# Reading a nanobody's interface with a STAS domain

The surface covered in this STAS domain-containing protein from Bacillaceae is mostly helical, with adjoining loops. It mixes nonpolar side chains with lysines and exposed backbone.

Target sequence: MAQFQTDNKHKAFIITLGGFAATEKASTFVDDLKKEVSKINVKNYSLIVDSSDLRTFKPEILPVLEKSYALYMSLGFKKILMITPKRVTPRLQLKRIAKKVNFTGEFINSLQAGLELSR

Starting nanobody: DVQLVESGGGVVQPGGSLRLSCVASGYTVSDYLTGWYRQAPGKEREKVAHISINGRTYYADSAKGRFTISRDESKNTVYLQMNSLRPEDTAAYYCRAFDFDDFAFYWGQGTLVTVSS

Computed backbone of the complex, before any changes:
């Protein structure tokens, strides 16, 4: 289940992923995201996507990851920061698909680093 | 019923300019991420530029400084202005929209750009 937080001090909008790419319906995630993003002016905020606890993606879920990158890029945040998964395999999967779709976000190692970059 | 129709391709000399148009129907152009992609013979399709819902733009290194993506909401059209064209810009150019509600990509049919002397 994805969770949303807004950090107004650091001007960061934070998505914490909890299995969205595996099982959660995309329409529910998109509706919730639209609702939360409408509360801020995204041009002034960084998007931080915390994927640190994600597990290896099954092959049939990889197209969902491609569309998720398109979603993140579509909203117009000041910058996009992806916290890499701790596990090697999903980390490599994320980076490979990001390169394939010309993802404009930057990969980082921690939420703290993301908040500091968002200042 | 989402449709994208590209136009404006053609043959042009090096250093010339072309303006590509992507006319959208079935949706409002400002509601979707729209990008321009190109595919040269024997190469994989690559992104050239995109414009997000709120108007923020991105350019690939090969396009930066020479190409400009823009949007005209009154004509429901996304443009790619291509200046200082080079032979390596020869490709089929495609526009693509990302639909949030369907969580899906939609492609145009493409328009051919040939840069040769």
């Amino acid at each position: 289940m994805a969770q949303f937080q807004t950090d107004n001090k650091h001007k960061a909008f934070i998505i914490t992923l909890g299995g969205f790419a595996a099982t959660e319906k995309a329409s529910t995630f998109v509706d919730d995201l639209k609702k939360e993003v409408s509360k801020i002016n995204v041009k002034n905020y960084s998007l931080i996507v915390d994927s640190s606890d994600l597990r290896t993606f099954k092959p049939e879920i990889l197209p969902v990851l491609e569309k998720s990158y398109a979603l993140y890029m579509s909203l117009g945040f000041k910058k996009i920061l992806m916290i890499t998964p701790k596990r090697v395999t999903p980390r490599l999967q994320l980076k490979r698909i990001a390169k394939k779709v010309n993802f404009t976000g930057e990969f980082i190692n921690s939420l703290q680093a993301g908040l500091e970059l968002s200042r | 019923d989402v449709q994208l129709v590209e136009s404006g391709g053609g043959v042009v000399q090096p250093g010339g300019s072309l303006r590509l148009s992507c006319v959208a129907s079935g949706y409002t152009v400002s509601d979707y991420l729209t990008g321009w992609y190109r595919q040269a013979p024997g190469k994989e399709r690559e992104k050239v530029a995109h414009i997000s819902i709120n108007g923020r733009t991105y350019y690939a290194d090969s396009a930066k400084g020479r190409f400009t993506i823009s949007r005209d909401e009154s004509k429901n059209t996304v443009y790619l202005q291509m200046n200082s064209l080079r032979p390596e810009d020869t490709a089929a150019y495609y526009c693509r929209a990302f639909d949030f509600d369907d969580f899906a990509f939609y492609w145009g049919q493409g328009t051919l750009v040939t840069v040769s002397s």

Numbering is sequential along each chain, not by an antibody convention. Nothing here has been measured: every structure and every effect on binding is a computed prediction. Each round modifies the best design so far, the incumbent.

## Round 1: F98V

The binder's Phe98, in CDR3, rests against target Lys67, Ala70 and Leu71. With F98V, affinity will probably fall sharply. The variant cannot be placed reliably, and valine is likely too short to cover this helical patch.

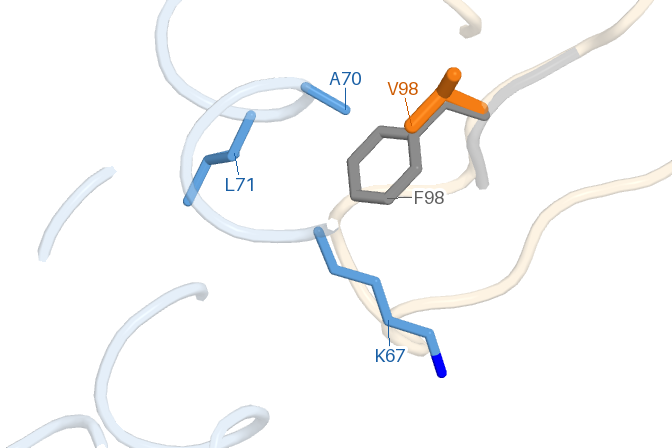
F98V, overlaid on the incumbent's pose near Lys67, Ala70 and Leu71, with the old side chain gray, the new orange and target residues blue. Here and below, any dashes link polar atoms that lie close in one sampled model; the text follows the consensus of the predictions, so the two can differ.

## Round 2: Y58G and F100G

Binder Tyr58, in CDR2, touches target Thr104, while Phe100, in CDR3, meets target Val30, Lys34, Leu71 and Leu75. With glycine installed at both, binding is predicted to be far weaker. No dependable pose emerges. Removing both rings plausibly sacrifices nonpolar contact, but their effects cannot be separated.

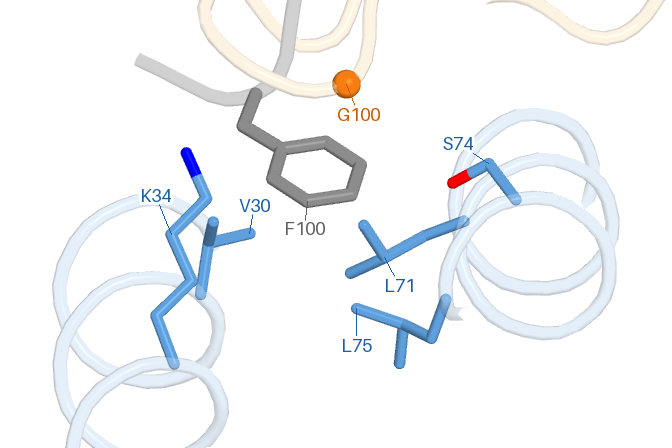
F100G near target Val30, Lys34, Leu71 and Leu75.

## Round 3: L33V, Y58F and F103L

Binder Leu33, in CDR1, contacts target Ala70 and Ser74, and Tyr58 contacts Thr104. CDR3's Phe103 lies among target Ala26, Val30, Val64, Lys67, Ser68 and Leu71. These substitutions are predicted to destabilize the complex greatly. The pose is uncertain; each trims a side chain, so the fit may loosen.

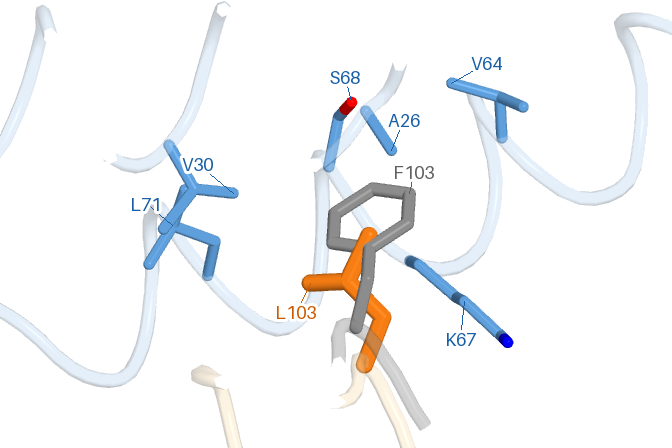
F103L amid target Ala26, Val30, Val64, Lys67 and Leu71.

## Round 4: F100N and F103H

Both binder phenylalanines cover target Val30 and Leu71. Swap in asparagine and histidine, and the binder is expected to end up much weaker. Its placement is unresolved, and polar groups probably suit this greasy surface poorly.

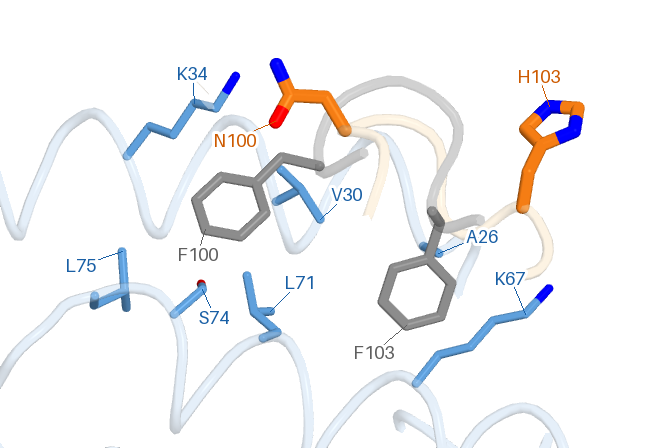
F100N and F103H, overlaid on the incumbent's pose near target Val30, Lys34 and Leu71.

## Round 5: F100M

Binder Phe100 sits against target Val30, Lys34, Leu71 and Leu75. With F100M, affinity will probably rise substantially, and this design becomes the incumbent.

Methionine keeps the same neighbors. Binder Lys47 and Ser52 gain hydrogen bonds to the target backbone at Asn102 and Met73, respectively, and Leu33 reaches Met73, although Phe103 loses target Ser68. A flexible nonpolar chain may let the whole binder settle better than a rigid ring does.

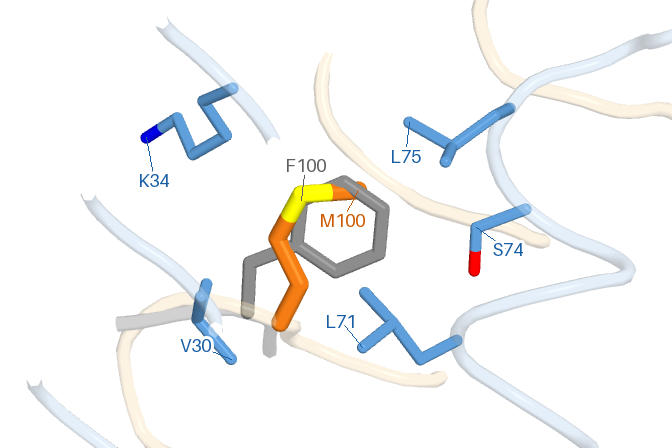
F100M beside target Val30, Lys34, Leu71 and Leu75.

## Round 6: Y32L, S52A and A104E

Binder Tyr32 (CDR1) and Ala104 (CDR3) make no steady target contact, while Ser52 (CDR2) bonds to target Met73's backbone. With these substitutions installed, the binder is predicted to prove superior, and all are carried forward.

Leu32 stays off the target, and Ala52 only grazes target residues 73–76. Glu104 forms a salt bridge with target Lys67, and binder His50 reaches target Thr104. The charge pair may outweigh the lost hydrogen bond, but no substitution is isolated.

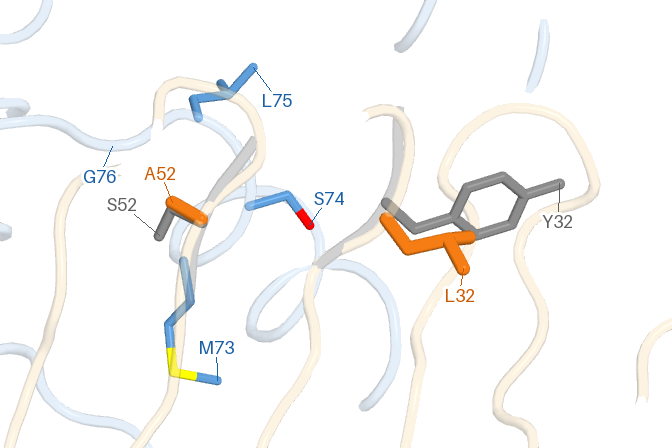
S52A and Y32L, with target Met73 through Gly76.

## Round 7: L33Y and N54Y

Binder Leu33 touches target Ala70, Met73 and Ser74. CDR2's Asn54 hydrogen-bonds to the target backbone at Leu75 and Gly76, and its own backbone bonds to target Lys43. The paired tyrosines are predicted to destabilize the complex severely.

Tyr33 loses Ala70, Tyr54 trades those bonds for contact with target Val42, and His50 leaves Thr104. The rings may be too bulky to preserve the fit.

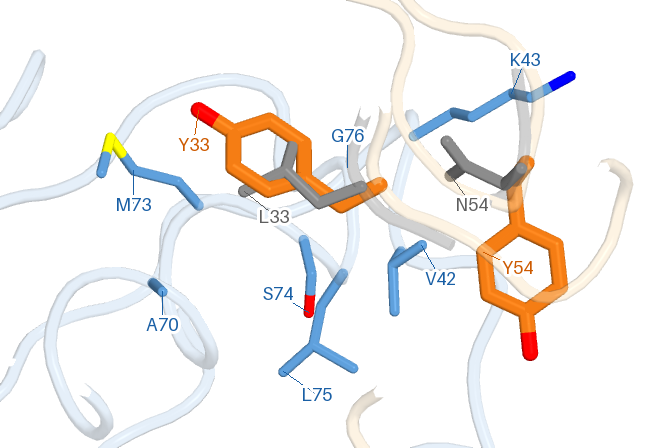
N54Y and L33Y near target Val42, Lys43, Ala70 and Gly76.

## Round 8: N54Y, R56I and F105R

Binder Asn54 and Arg56 both hydrogen-bond to target Lys43 and Gly76, and CDR3's Phe105 lies against target Lys67 and Ala70. Swap in all three substitutions, and expected binding ends up far weaker. There is no reliable pose. Isoleucine's side chain cannot hydrogen-bond, and arginine might repel Lys67.

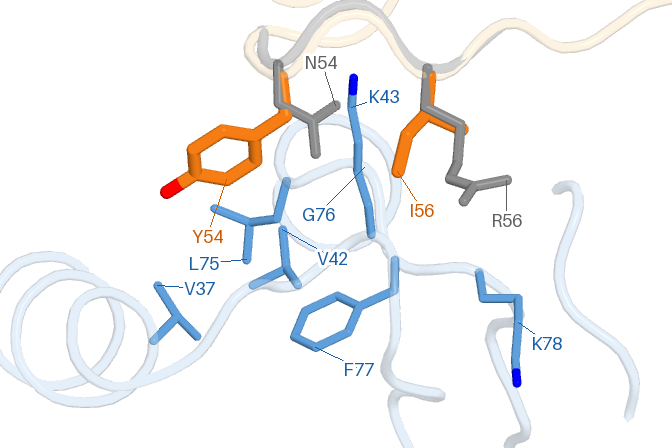
N54Y and R56I, overlaid on the incumbent's pose near target Lys43, Gly76 and Phe77.

## Round 9: F98L and F103Y

Binder Phe98 and Phe103 both contact target Lys67 and Leu71, with Phe103 extending to Ala26, Val30 and Val64. After these substitutions, affinity will probably drop steeply. The model finds no convincing arrangement. Leucine may underfill one site, or tyrosine's hydroxyl may crowd the other.

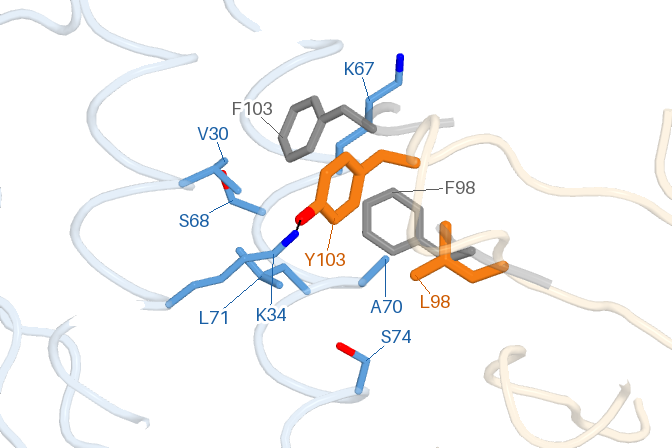
F103Y and F98L near target Val30, Lys67, Ala70 and Leu71.

## Round 10: E104D

Binder Glu104 pairs with target Lys67. With E104D installed, the binder is predicted to be roughly equivalent, so glutamate stays. Aspartate keeps the salt bridge, and Phe103 regains target Ser68. Chain length seems to matter little here, perhaps because lysine is flexible.

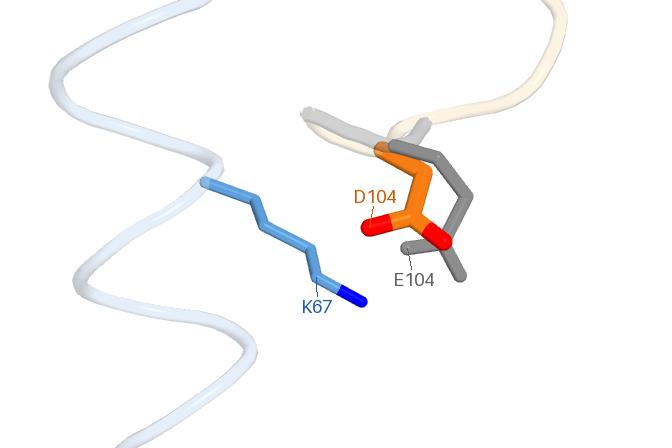
E104D beside target Lys67.

## Round 11: L33N, F98Y and F105L

Binder Leu33, Phe98 and Phe105 all meet target Ala70, and the two rings also touch Lys67. The computed outcome is a greatly destabilized complex. No pose is trustworthy, though added polarity around a nonpolar alanine offers a plausible explanation.

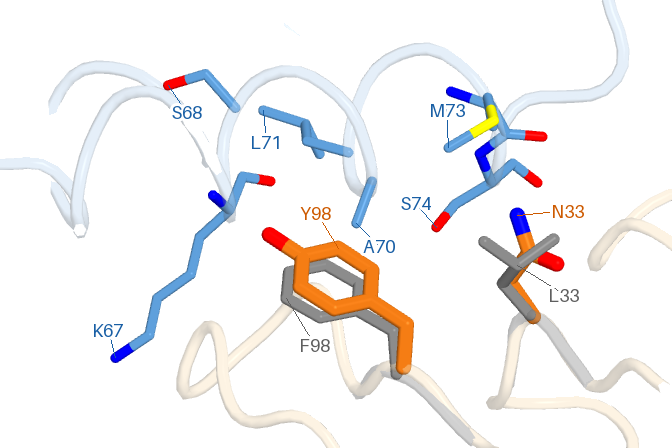
F98Y and L33N, overlaid on the incumbent's pose near target Ala70, Leu71 and Met73.

## Round 12: H50W, Y58T and D101Y

In CDR2, binder His50 contacts target Met73 and Thr104, and Tyr58 shares Thr104. CDR3's Asp101 forms a salt bridge with target Lys34. Swap in this trio, and the binder is predicted to end up much weaker.

Trp50 and Thr58 merely brush the target. Tyr101 touches and hydrogen-bonds to Lys34, but carries no charge. Binder Ile53 and Phe103 also lose contacts, so the cost is probably shared.

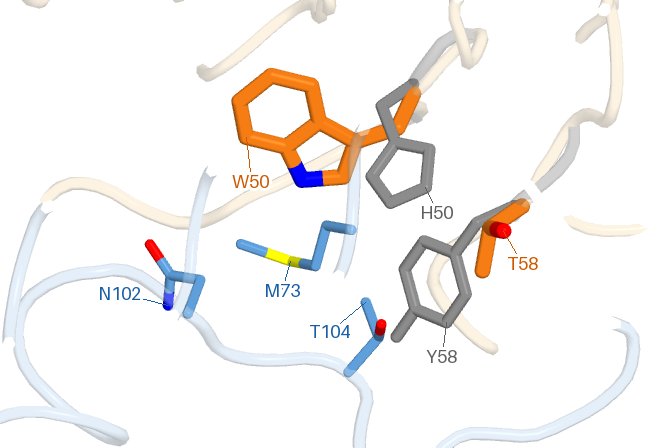
H50W and Y58T near target Met73, Asn102 and Thr104.

## Round 13: L33M, Y58H and F98L

Binder Leu33 and Phe98 together cover the target helix from Lys67 to Ser74, while Tyr58 meets Thr104. With these substitutions, affinity will probably decrease greatly. The pose is again indeterminate. Losing the ring at 98 is a suspect, given round 1, but is not isolated here.

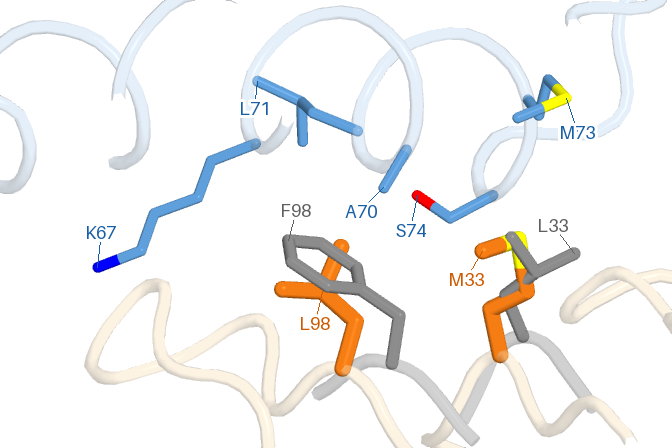
L33M and F98L near target Lys67, Ala70, Leu71 and Met73.

## Round 14: D99S and D102L

Neither of these CDR3 aspartates steadily touches the target. With serine and leucine installed, the binder is predicted to prove superior, and it becomes the incumbent.

Neither new residue makes steady contact either. Binder Lys47 gains target Thr104, Ile53 shifts from target Leu75 to Ser74, and Phe103 loses Leu71. These contacts do not explain the gain; reduced charge repulsion within CDR3 is one possibility.

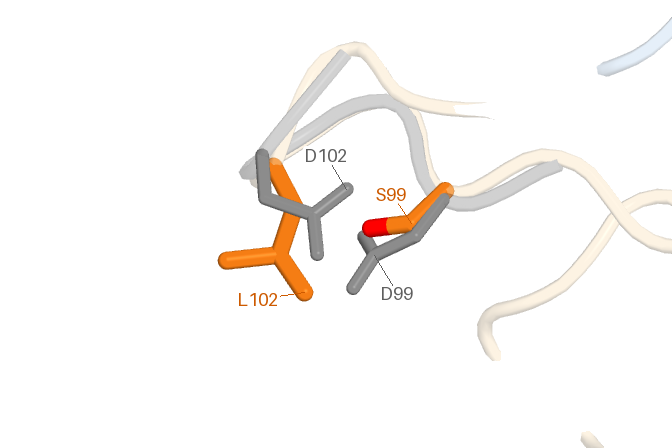
D99S and D102L, with no target residue near enough to draw.

## Round 15: N54H and F105Y

Binder Asn54 bonds to target Lys43, Leu75 and Gly76, while Phe105 rests against target Glu66, Lys67 and Ala70. The substitutions are predicted to destabilize the complex.

His54 keeps the backbone bond to Lys43 and touches target Val42, but loses Leu75 and Gly76. Tyr105 adds a hydrogen bond to Glu66's backbone, while several contacts with target Asn102 and Thr104 disappear. As in round 7, a ring seems a poor replacement for asparagine, though neither round isolates it.

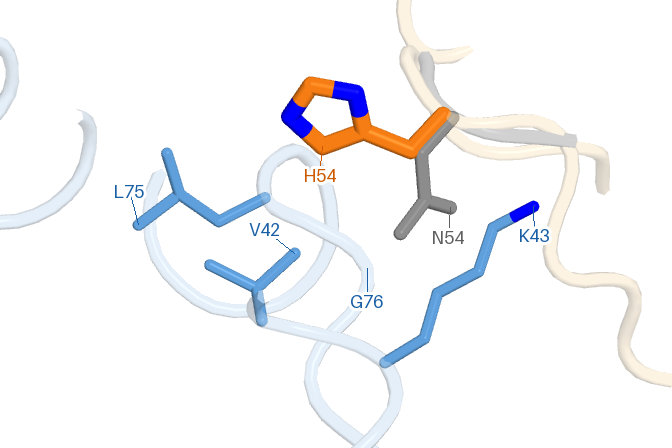
N54H near target Val42, Lys43, Leu75 and Gly76.

## Round 16: R96N and F105L

Binder Arg96, at the base of CDR3, skims target Val101, and Phe105 contacts Glu66, Lys67 and Ala70. Swap in both substitutions, and predicted binding ends up about the same, so the incumbent stays.

Asn96 makes no steady contact and Leu105 retains only Lys67, while binder Tyr37 gains a hydrogen bond to target Val101's backbone. The ring at 105 appears dispensable, at least in this pairing.

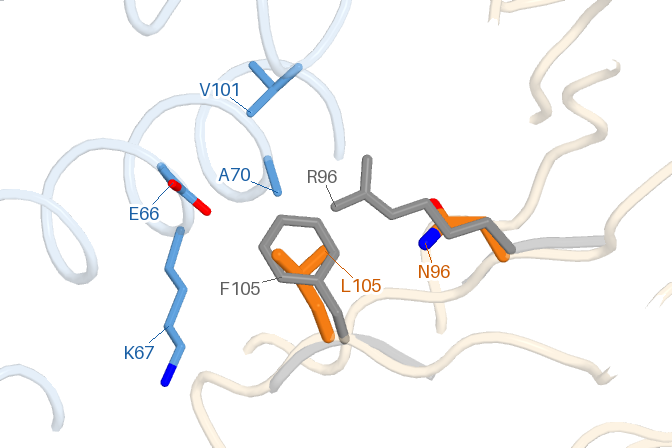
F105L and R96N near target Glu66, Lys67, Ala70 and Val101.

## What this target wants

The best design comes from round 14 and carries Y32L, S52A, D99S, F100M, D102L and A104E. Its modelled interface is confident, and its predicted binding far exceeds the starting design's.

Final sequence: DVQLVESGGGVVQPGGSLRLSCVASGYTVSDLLTGWYRQAPGKEREKVAHIAINGRTYYADSAKGRFTISRDESKNTVYLQMNSLRPEDTAAYYCRAFSMDLFEFYWGQGTLVTVSS

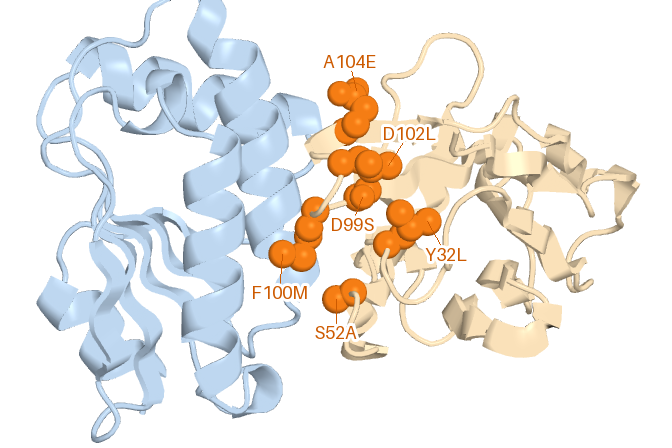
The final complex, with the target pale blue, the binder pale orange and side chains differing from the start as orange spheres.

The predictions favor a nonpolar CDR3 core against the target's helices. Phe98 covers Lys67, Ala70 and Leu71, and flexible Met100 meets Lys34, Leu71, Ser74 and Leu75. These two binder positions have the clearest evidence, from single substitutions. Binder Phe103 and Leu33 extend the core and seem worth keeping, although they were only changed alongside others.

Around that core, the models favor acids facing the target's lysines: binder Asp101 for Lys34, and glutamate or aspartate at 104 for Lys67. Binder Asn54 and Arg56 supply hydrogen bonds to the target backbone around Gly76, while Lys47, His50 and Tyr58 cover target Thr104.

The predictions discourage shrinking binder Phe98, making the core polar or putting rings at 54. They leave more freedom at binder position 105, and favor dropping the aspartates at 99 and 102 together.